# Fitting an antibody to ribosomal protein bS6

A tyrosine sits in a loop of the small ribosomal subunit protein bS6 from Gemella, where both chains of an antibody Fv meet it. Every structure and every effect on binding described here comes from computation, not experiment.

Target sequence: MRKYEVMFAVQPRIDEEAKKAVVDRFVNILSEGAEAVEVKDLGKKRLAYEIEDFSDAYYYVVELTSATDASTKEFDRLAKISDDIIRHMVVRLEK

Starting design: VH: QVQLQQSGPRLVRPSQTLSLTCAISGDSISNTNAVWSWIRQSPSRGLEWLGRTFPHKGPKDDYAVSVKSRITVNPDTSRNQFTLQLNSVTPEDTALYYCARDLDSFFAESPVFAYWGQGTLVTVSS VL: QSALTQPASVSGSPGQSITISCTGTSSDDVYMDAVSWYQQHPDKAPKVLLYEVSKRASGVSSRFSGSKSGNTASLTISGLQAEDQADYHCSSQDDKHYVVFGGGTKLTVL

Structure prediction before any mutation:
């Protein structure tokens, strides 16, 4: 089993309901075929540089365990094209 | 460990283009959470950030106002390097030029230049 | 001038503590919660000591500490040693995320 830490940032000009939908969607993507899924909401944080005229973002960390990298690869693919996920990073913790 | 190795000419004539290269080892120019910068240093202006390039989702052109009309910073994925081009140079562009990479932290709230090249002293003179 | 102001020079004797200040101007606000400090020996590239005011970079001695009060960040070097003789630069960014460096402080160890 492989442990992953997935970090992502949601653009800040999103209302609370839309933000929850985005977060739920991407957490569901990560959860496919995964165990021990835990989501941490780190709140609004300043960005080190502007992204699409944004100066801050809502930060999340998802920890999960999976036999494969399938869900993290699908997350990476979809986050790259999302208008709402402005930063993301996938880390495999056990190597 | 990340290492940055600079190359380029030491002497450039006024009105020409200054071109410098920063070769990267121990990391990839395509690291989606890395930011790659050029910084210069002179006795009269001290350290001066010039600009940066982002391999993913960052702004395309993020350059200091003082040089914005003359500067380009380009990644080169095939050679794992990035370059500085500064057009129409004058003697005031004489400086020690550094490339730099930020601290590898997803949660950083400002740039922290943890890795620096060795420096290239460029003289702009006839 | 620079949006970050440092004294031009500071001196101290071995074993003493010294403090170097870095003060932001009030116009185009500089993010003083994100100040970094760099040490630069002659003919060497800068080396990061502290970031986010008080966090030490990996391998940096606990003799280096940082703090902030209002619009002034401070670098304190305790137990001053001869090898601490160097230039020290503070840095942060403005509200448009452009990077700003202070003018630098030359530390002389007597």

Binder residues carry HC (heavy chain) or LC (light chain), and unprefixed residues belong to the target. Numbering runs sequentially along each chain, without an antibody scheme.

That tyrosine, Y49, lies against HC V35 and HC F54, while LC H97 follows the same loop. On the target's strands, HC F106 and HC F107 cover a patch around M7 and Y59. Each design is built on the current lead, the best so far, and compared with it.

## The heavy chain loops and their neighbours

Is predicted binding lower or higher after HC P to W at position 59? Much higher, and this design becomes the current lead. The CDR-H2 proline only grazes Y49 and E50, and the tryptophan has no lasting target contact. However, HC H56 now rests against I51 and E52 and hydrogen bonds to E52, suggesting an indirect benefit through loop positioning.

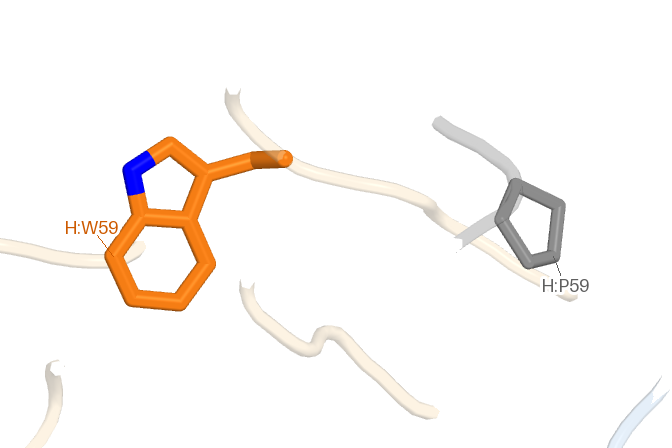
HC P to W at position 59, with the old binder laid onto the new pose, shows the old side chain in gray and the new in orange, with no target residue (blue in other close-ups) near enough to draw. Dashes in these pictures mark polar contacts in a single prediction; a bond that most other predictions lack is treated as absent in the text.

What verdict would you give HC N to Y at position 33, HC H to Y at position 56 and LC Y to D at position 31 together? Strongly unfavourable; predicted binding falls sharply. In the current lead, HC N33 hydrogen bonds to R87, HC H56 engages I51 and E52, and LC Y31 leans on R46. The variant cannot be placed reliably, so its contacts are unknown.

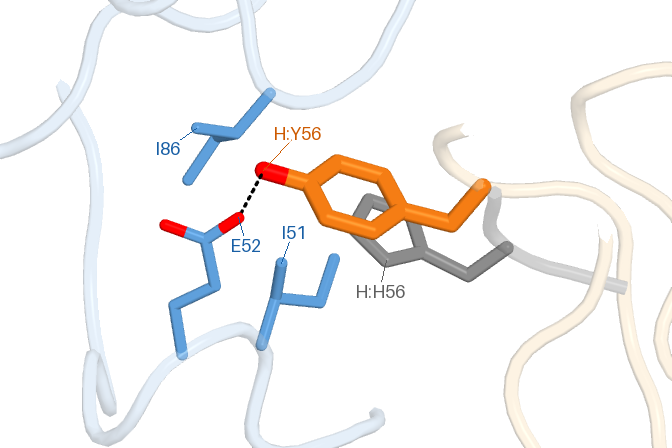
HC H to Y at position 56 is shown with target I51, E52 and I86.

Where does HC E to V at position 109 land relative to the current lead? Below it in predicted binding. This CDR-H3 glutamate forms a salt bridge with K45, whereas valine offers a backbone hydrogen bond to R46. LC Q93 also loses its hydrogen bonds to R46 and A48. New contacts, including a salt bridge from LC D33 to R46, apparently do not compensate.

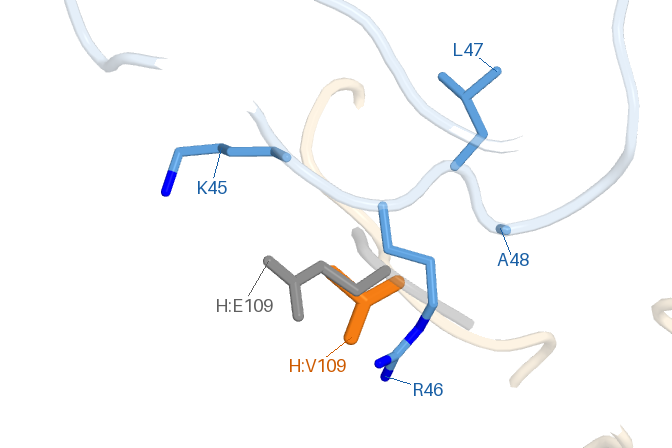
HC E to V at position 109 is shown with target K45, R46, L47 and A48.

Does combining HC T to V at position 32, HC K to Y at position 57 and HC S to K at position 110 disrupt association? Yes, modelled association suffers badly, and no dependable pose emerges. Beforehand, HC T32 and HC S110 only brush H88 and A48 respectively, while HC K57 forms a salt bridge with E52. Losing that charge pair may contribute, but no replacement is isolated.

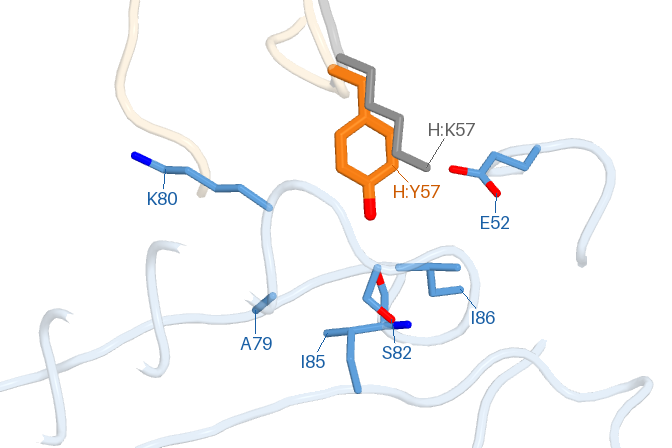
HC K to Y at position 57, with the variant laid onto the earlier pose, is shown with target residues including E52, S82 and I85.

## Along the Y49 loop

Is expected binding lower or higher after LC H to P at position 97? Lower. This CDR-L3 histidine contacts R46, A48, Y49, E50 and S55 and hydrogen bonds to the loop's backbone. Proline, which cannot donate a hydrogen bond, touches only Y49 and E50, and LC Q93 loses its hydrogen bonds too. A looser hold on the loop probably explains the drop.

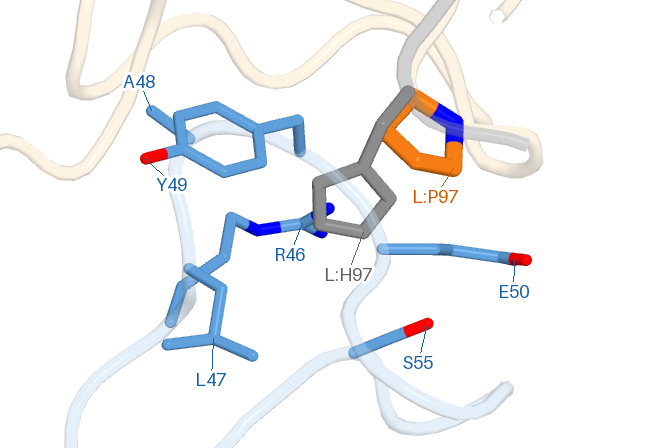
LC H to P at position 97 is shown with target R46 through E50 and S55.

How would you judge HC H to Y at position 56 on its own? Unfavourable; predicted binding goes down. Like histidine, tyrosine lies against I51 and E52 and hydrogen bonds to E52. Apart from LC H97 slipping off A48, the contacts offer little explanation.

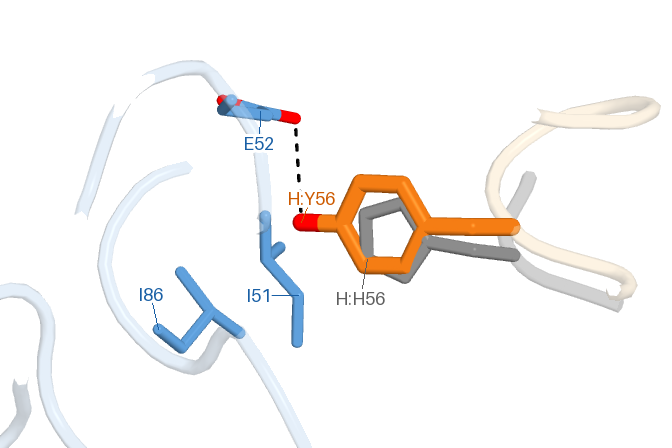
HC H to Y at position 56 appears beside target I51, E52 and I86.

Where does a design with HC P to L at position 55, HC D to N at position 102 and HC P to E at position 111 land? Above the current lead in predicted binding, so all three replacements carry forward. HC positions 55 and 102 make no stable target contact before or after. HC position 111 largely lets go of A48, while HC F107 gains contact with K45. The credit cannot be divided among them.

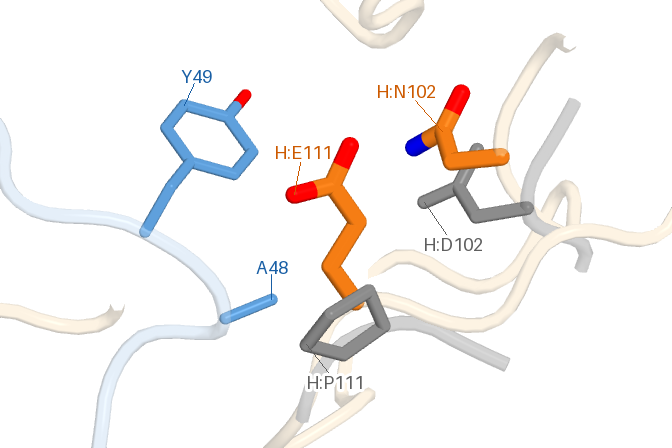
HC P to E at position 111 and HC D to N at position 102 are shown with target A48 and Y49.

## Around K45 and R46

Does LC Y to R at position 31 disrupt association? Yes, it is predicted to weaken. The CDR-L1 tyrosine rests against R46. Arginine also reaches R46 but brings positive charge beside positive charge, so repulsion is a likely cause. HC E109 and LC Q93 lose hydrogen bonds to R46, and LC H97 stops touching it.

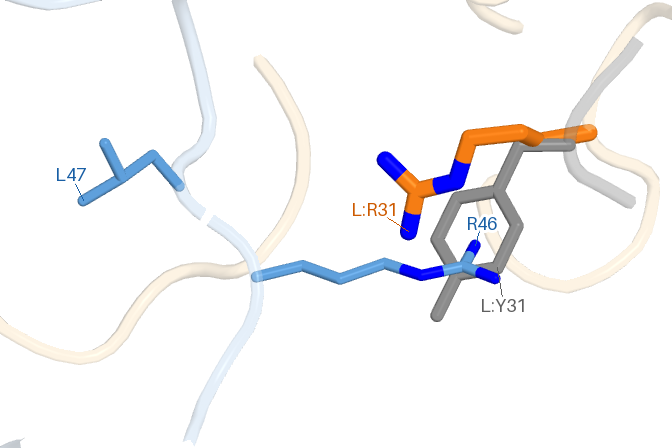
LC Y to R at position 31 is shown with target R46 and L47.

Is computed binding lower or higher after HC R to Y at position 52, HC F to L at position 54 and HC E to D at position 109? Much lower. HC position 52 loses its faint contact with Y49, while HC L54 still meets that ring. HC D109 keeps the contacts with R46 but lacks the salt bridge to K45, perhaps because aspartate is shorter. Any of the replacements could contribute.

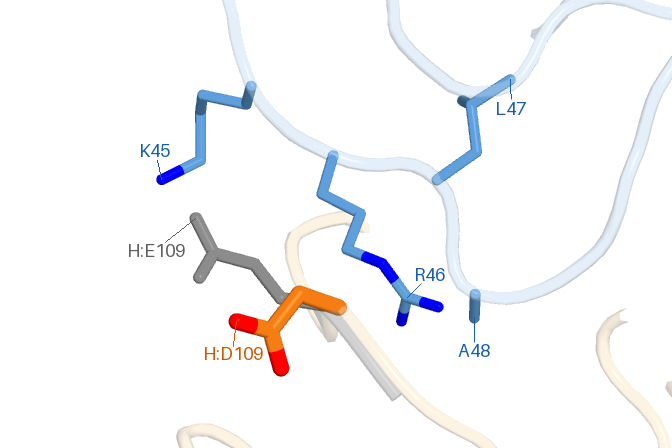
HC E to D at position 109 is shown with target K45, R46, L47 and A48.

What verdict would you give HC E to A at position 111, LC Y to D at position 31 and LC Q to L at position 93? Very unfavourable; expected binding drops steeply. HC E111 only skims A48, but LC Y31 lies against R46, and LC Q93 hydrogen bonds to R46 and the A48 backbone. Removing the ring and the amide may be costly, though there is no trustworthy pose to check.

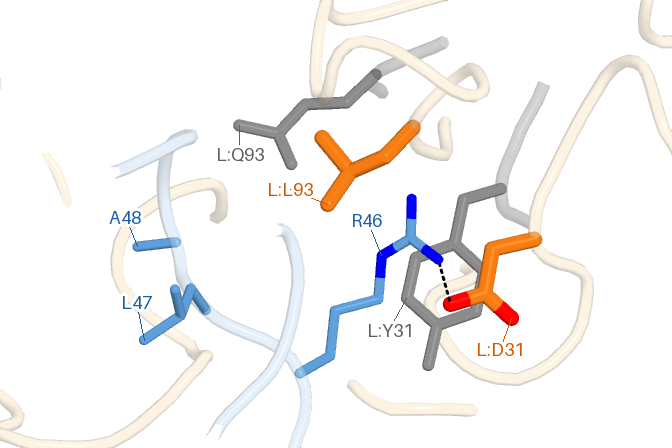
LC Q to L at position 93 and LC Y to D at position 31 are shown with target R46, L47 and A48.

## Within CDR-H3 and CDR-H2

Where does HC L to I at position 103 land relative to the current lead? Above it in modelled binding, and the replacement is kept. Neither side chain steadily touches the target, but HC N33 gains a hydrogen bond to the H88 backbone. The different branching of isoleucine may adjust how neighbouring loops sit.

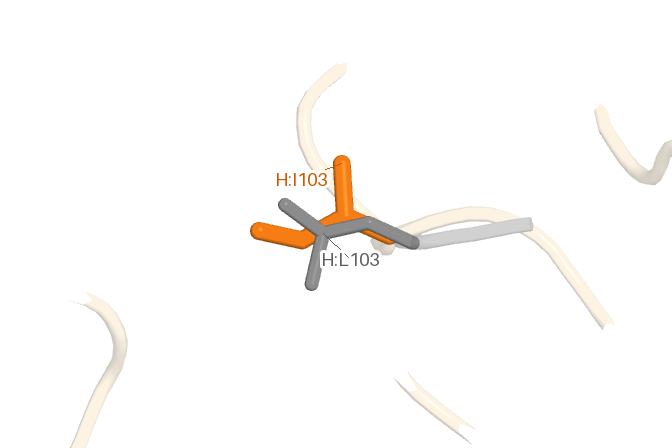
HC L to I at position 103 is shown with no target residue near enough to draw.

Does HC F to W at position 54 disrupt association? Yes, computed association weakens. Both rings lie against Y49, so the contacts leave the result unexplained. The larger indole may simply fit less comfortably.

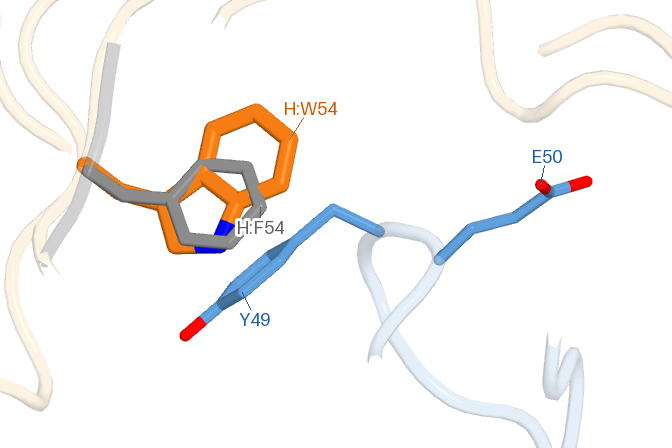
HC F to W at position 54 is shown with target Y49 and E50.

## The light chain loops and adjoining CDR-H3

Is predicted binding lower or higher after LC K to H at position 96? Neither; it is essentially the same, and the current lead stays. Both side chains merely graze E50, which suggests little is at stake here.

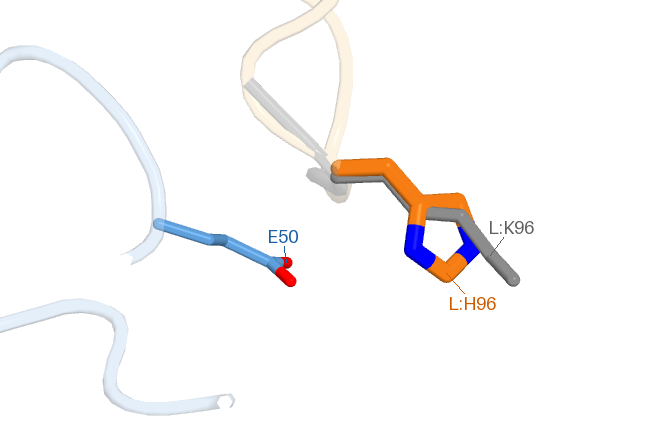
LC K to H at position 96 is shown with target E50.

How would you judge HC S to H at position 110, LC Y to V at position 31 and LC H to G at position 97? Unfavourable; modelled binding goes down. HC position 110 still brushes A48, and LC position 31 still meets R46. Glycine gives up the hold that LC H97 has on the loop, and LC Q93 loses its hydrogen bond to R46. The missing histidine is a plausible cause, consistent with the proline design, but is not isolated here.

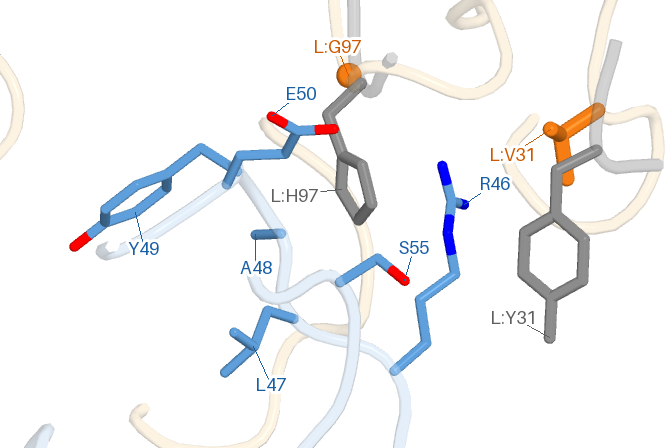
LC H to G at position 97 and LC Y to V at position 31 are shown with target R46 through E50 and S55.

Where does LC V to N at position 53 land? On par with the current lead in predicted binding, so it is not adopted here. Neither residue at this CDR-L2 position makes lasting contact with the target.

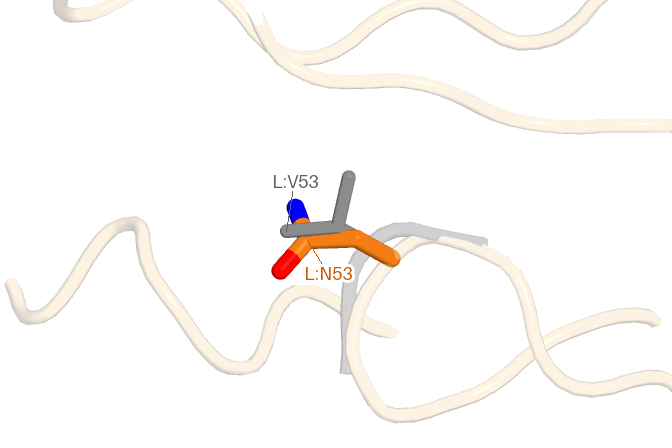
LC V to N at position 53 is shown with no target residue near enough to draw.

Does combining HC S to D at position 105, HC E to L at position 111 and LC V to N at position 53 disrupt association? No, predicted association improves, and this design becomes the current lead. Leucine settles against A48, which glutamate scarcely reaches, although HC E109 and LC Q93 lose hydrogen bonds to R46. The other replaced positions make no steady target contact. Since the LC replacement is neutral alone, the HC pair probably supplies the gain, possibly through nonpolar contact with A48.

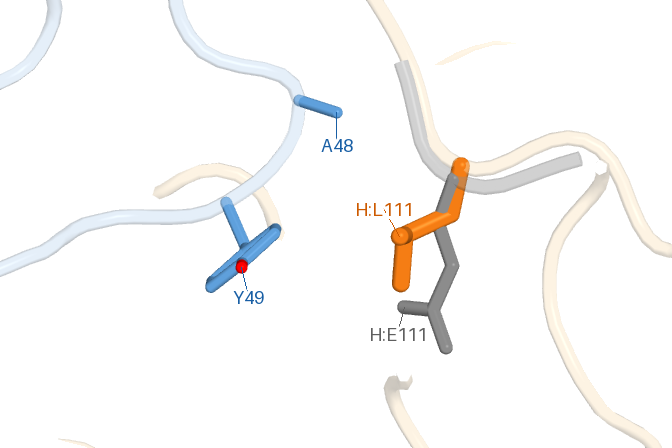
HC E to L at position 111 is shown with target A48 and Y49.

## The whole interface

This last lead is the best overall, with predicted binding far above the start and a confidently modelled interface. It carries HC L55, HC W59, HC N102, HC I103, HC D105, HC L111 and LC N53.

Final design: VH: QVQLQQSGPRLVRPSQTLSLTCAISGDSISNTNAVWSWIRQSPSRGLEWLGRTFLHKGWKDDYAVSVKSRITVNPDTSRNQFTLQLNSVTPEDTALYYCARNIDDFFAESLVFAYWGQGTLVTVSS VL: QSALTQPASVSGSPGQSITISCTGTSSDDVYMDAVSWYQQHPDKAPKVLLYENSKRASGVSSRFSGSKSGNTASLTISGLQAEDQADYHCSSQDDKHYVVFGGGTKLTVL

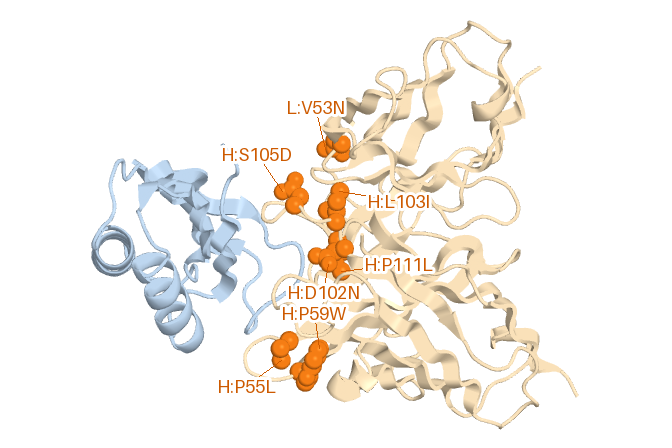
The final complex shows the target in pale blue, the binder in pale orange and side chains that differ from the start as orange spheres.

The predictions favor a binder that covers the target's strands while holding the Y49 loop. Aromatic HC F106 and HC F107 cover the patch around M7 and Y59, though neither is varied, and HC N33 hydrogen bonds to R87 and H88. Along the loop, the favored design places phenylalanine at HC 54, histidines at HC 56 and LC 97, and a hydrogen-bonding glutamine at LC 93. It pairs HC E109 with K45 and HC K57 with E52, and sets the neutral ring of LC Y31 against R46. Residues without steady target contact, such as HC W59 and HC I103, also improve predicted binding.

The predictions argue against positive charge at LC 31, larger rings at HC 54 or HC 56, losing the histidine at LC 97, and side chains at HC 109 that cannot form the salt bridge to K45.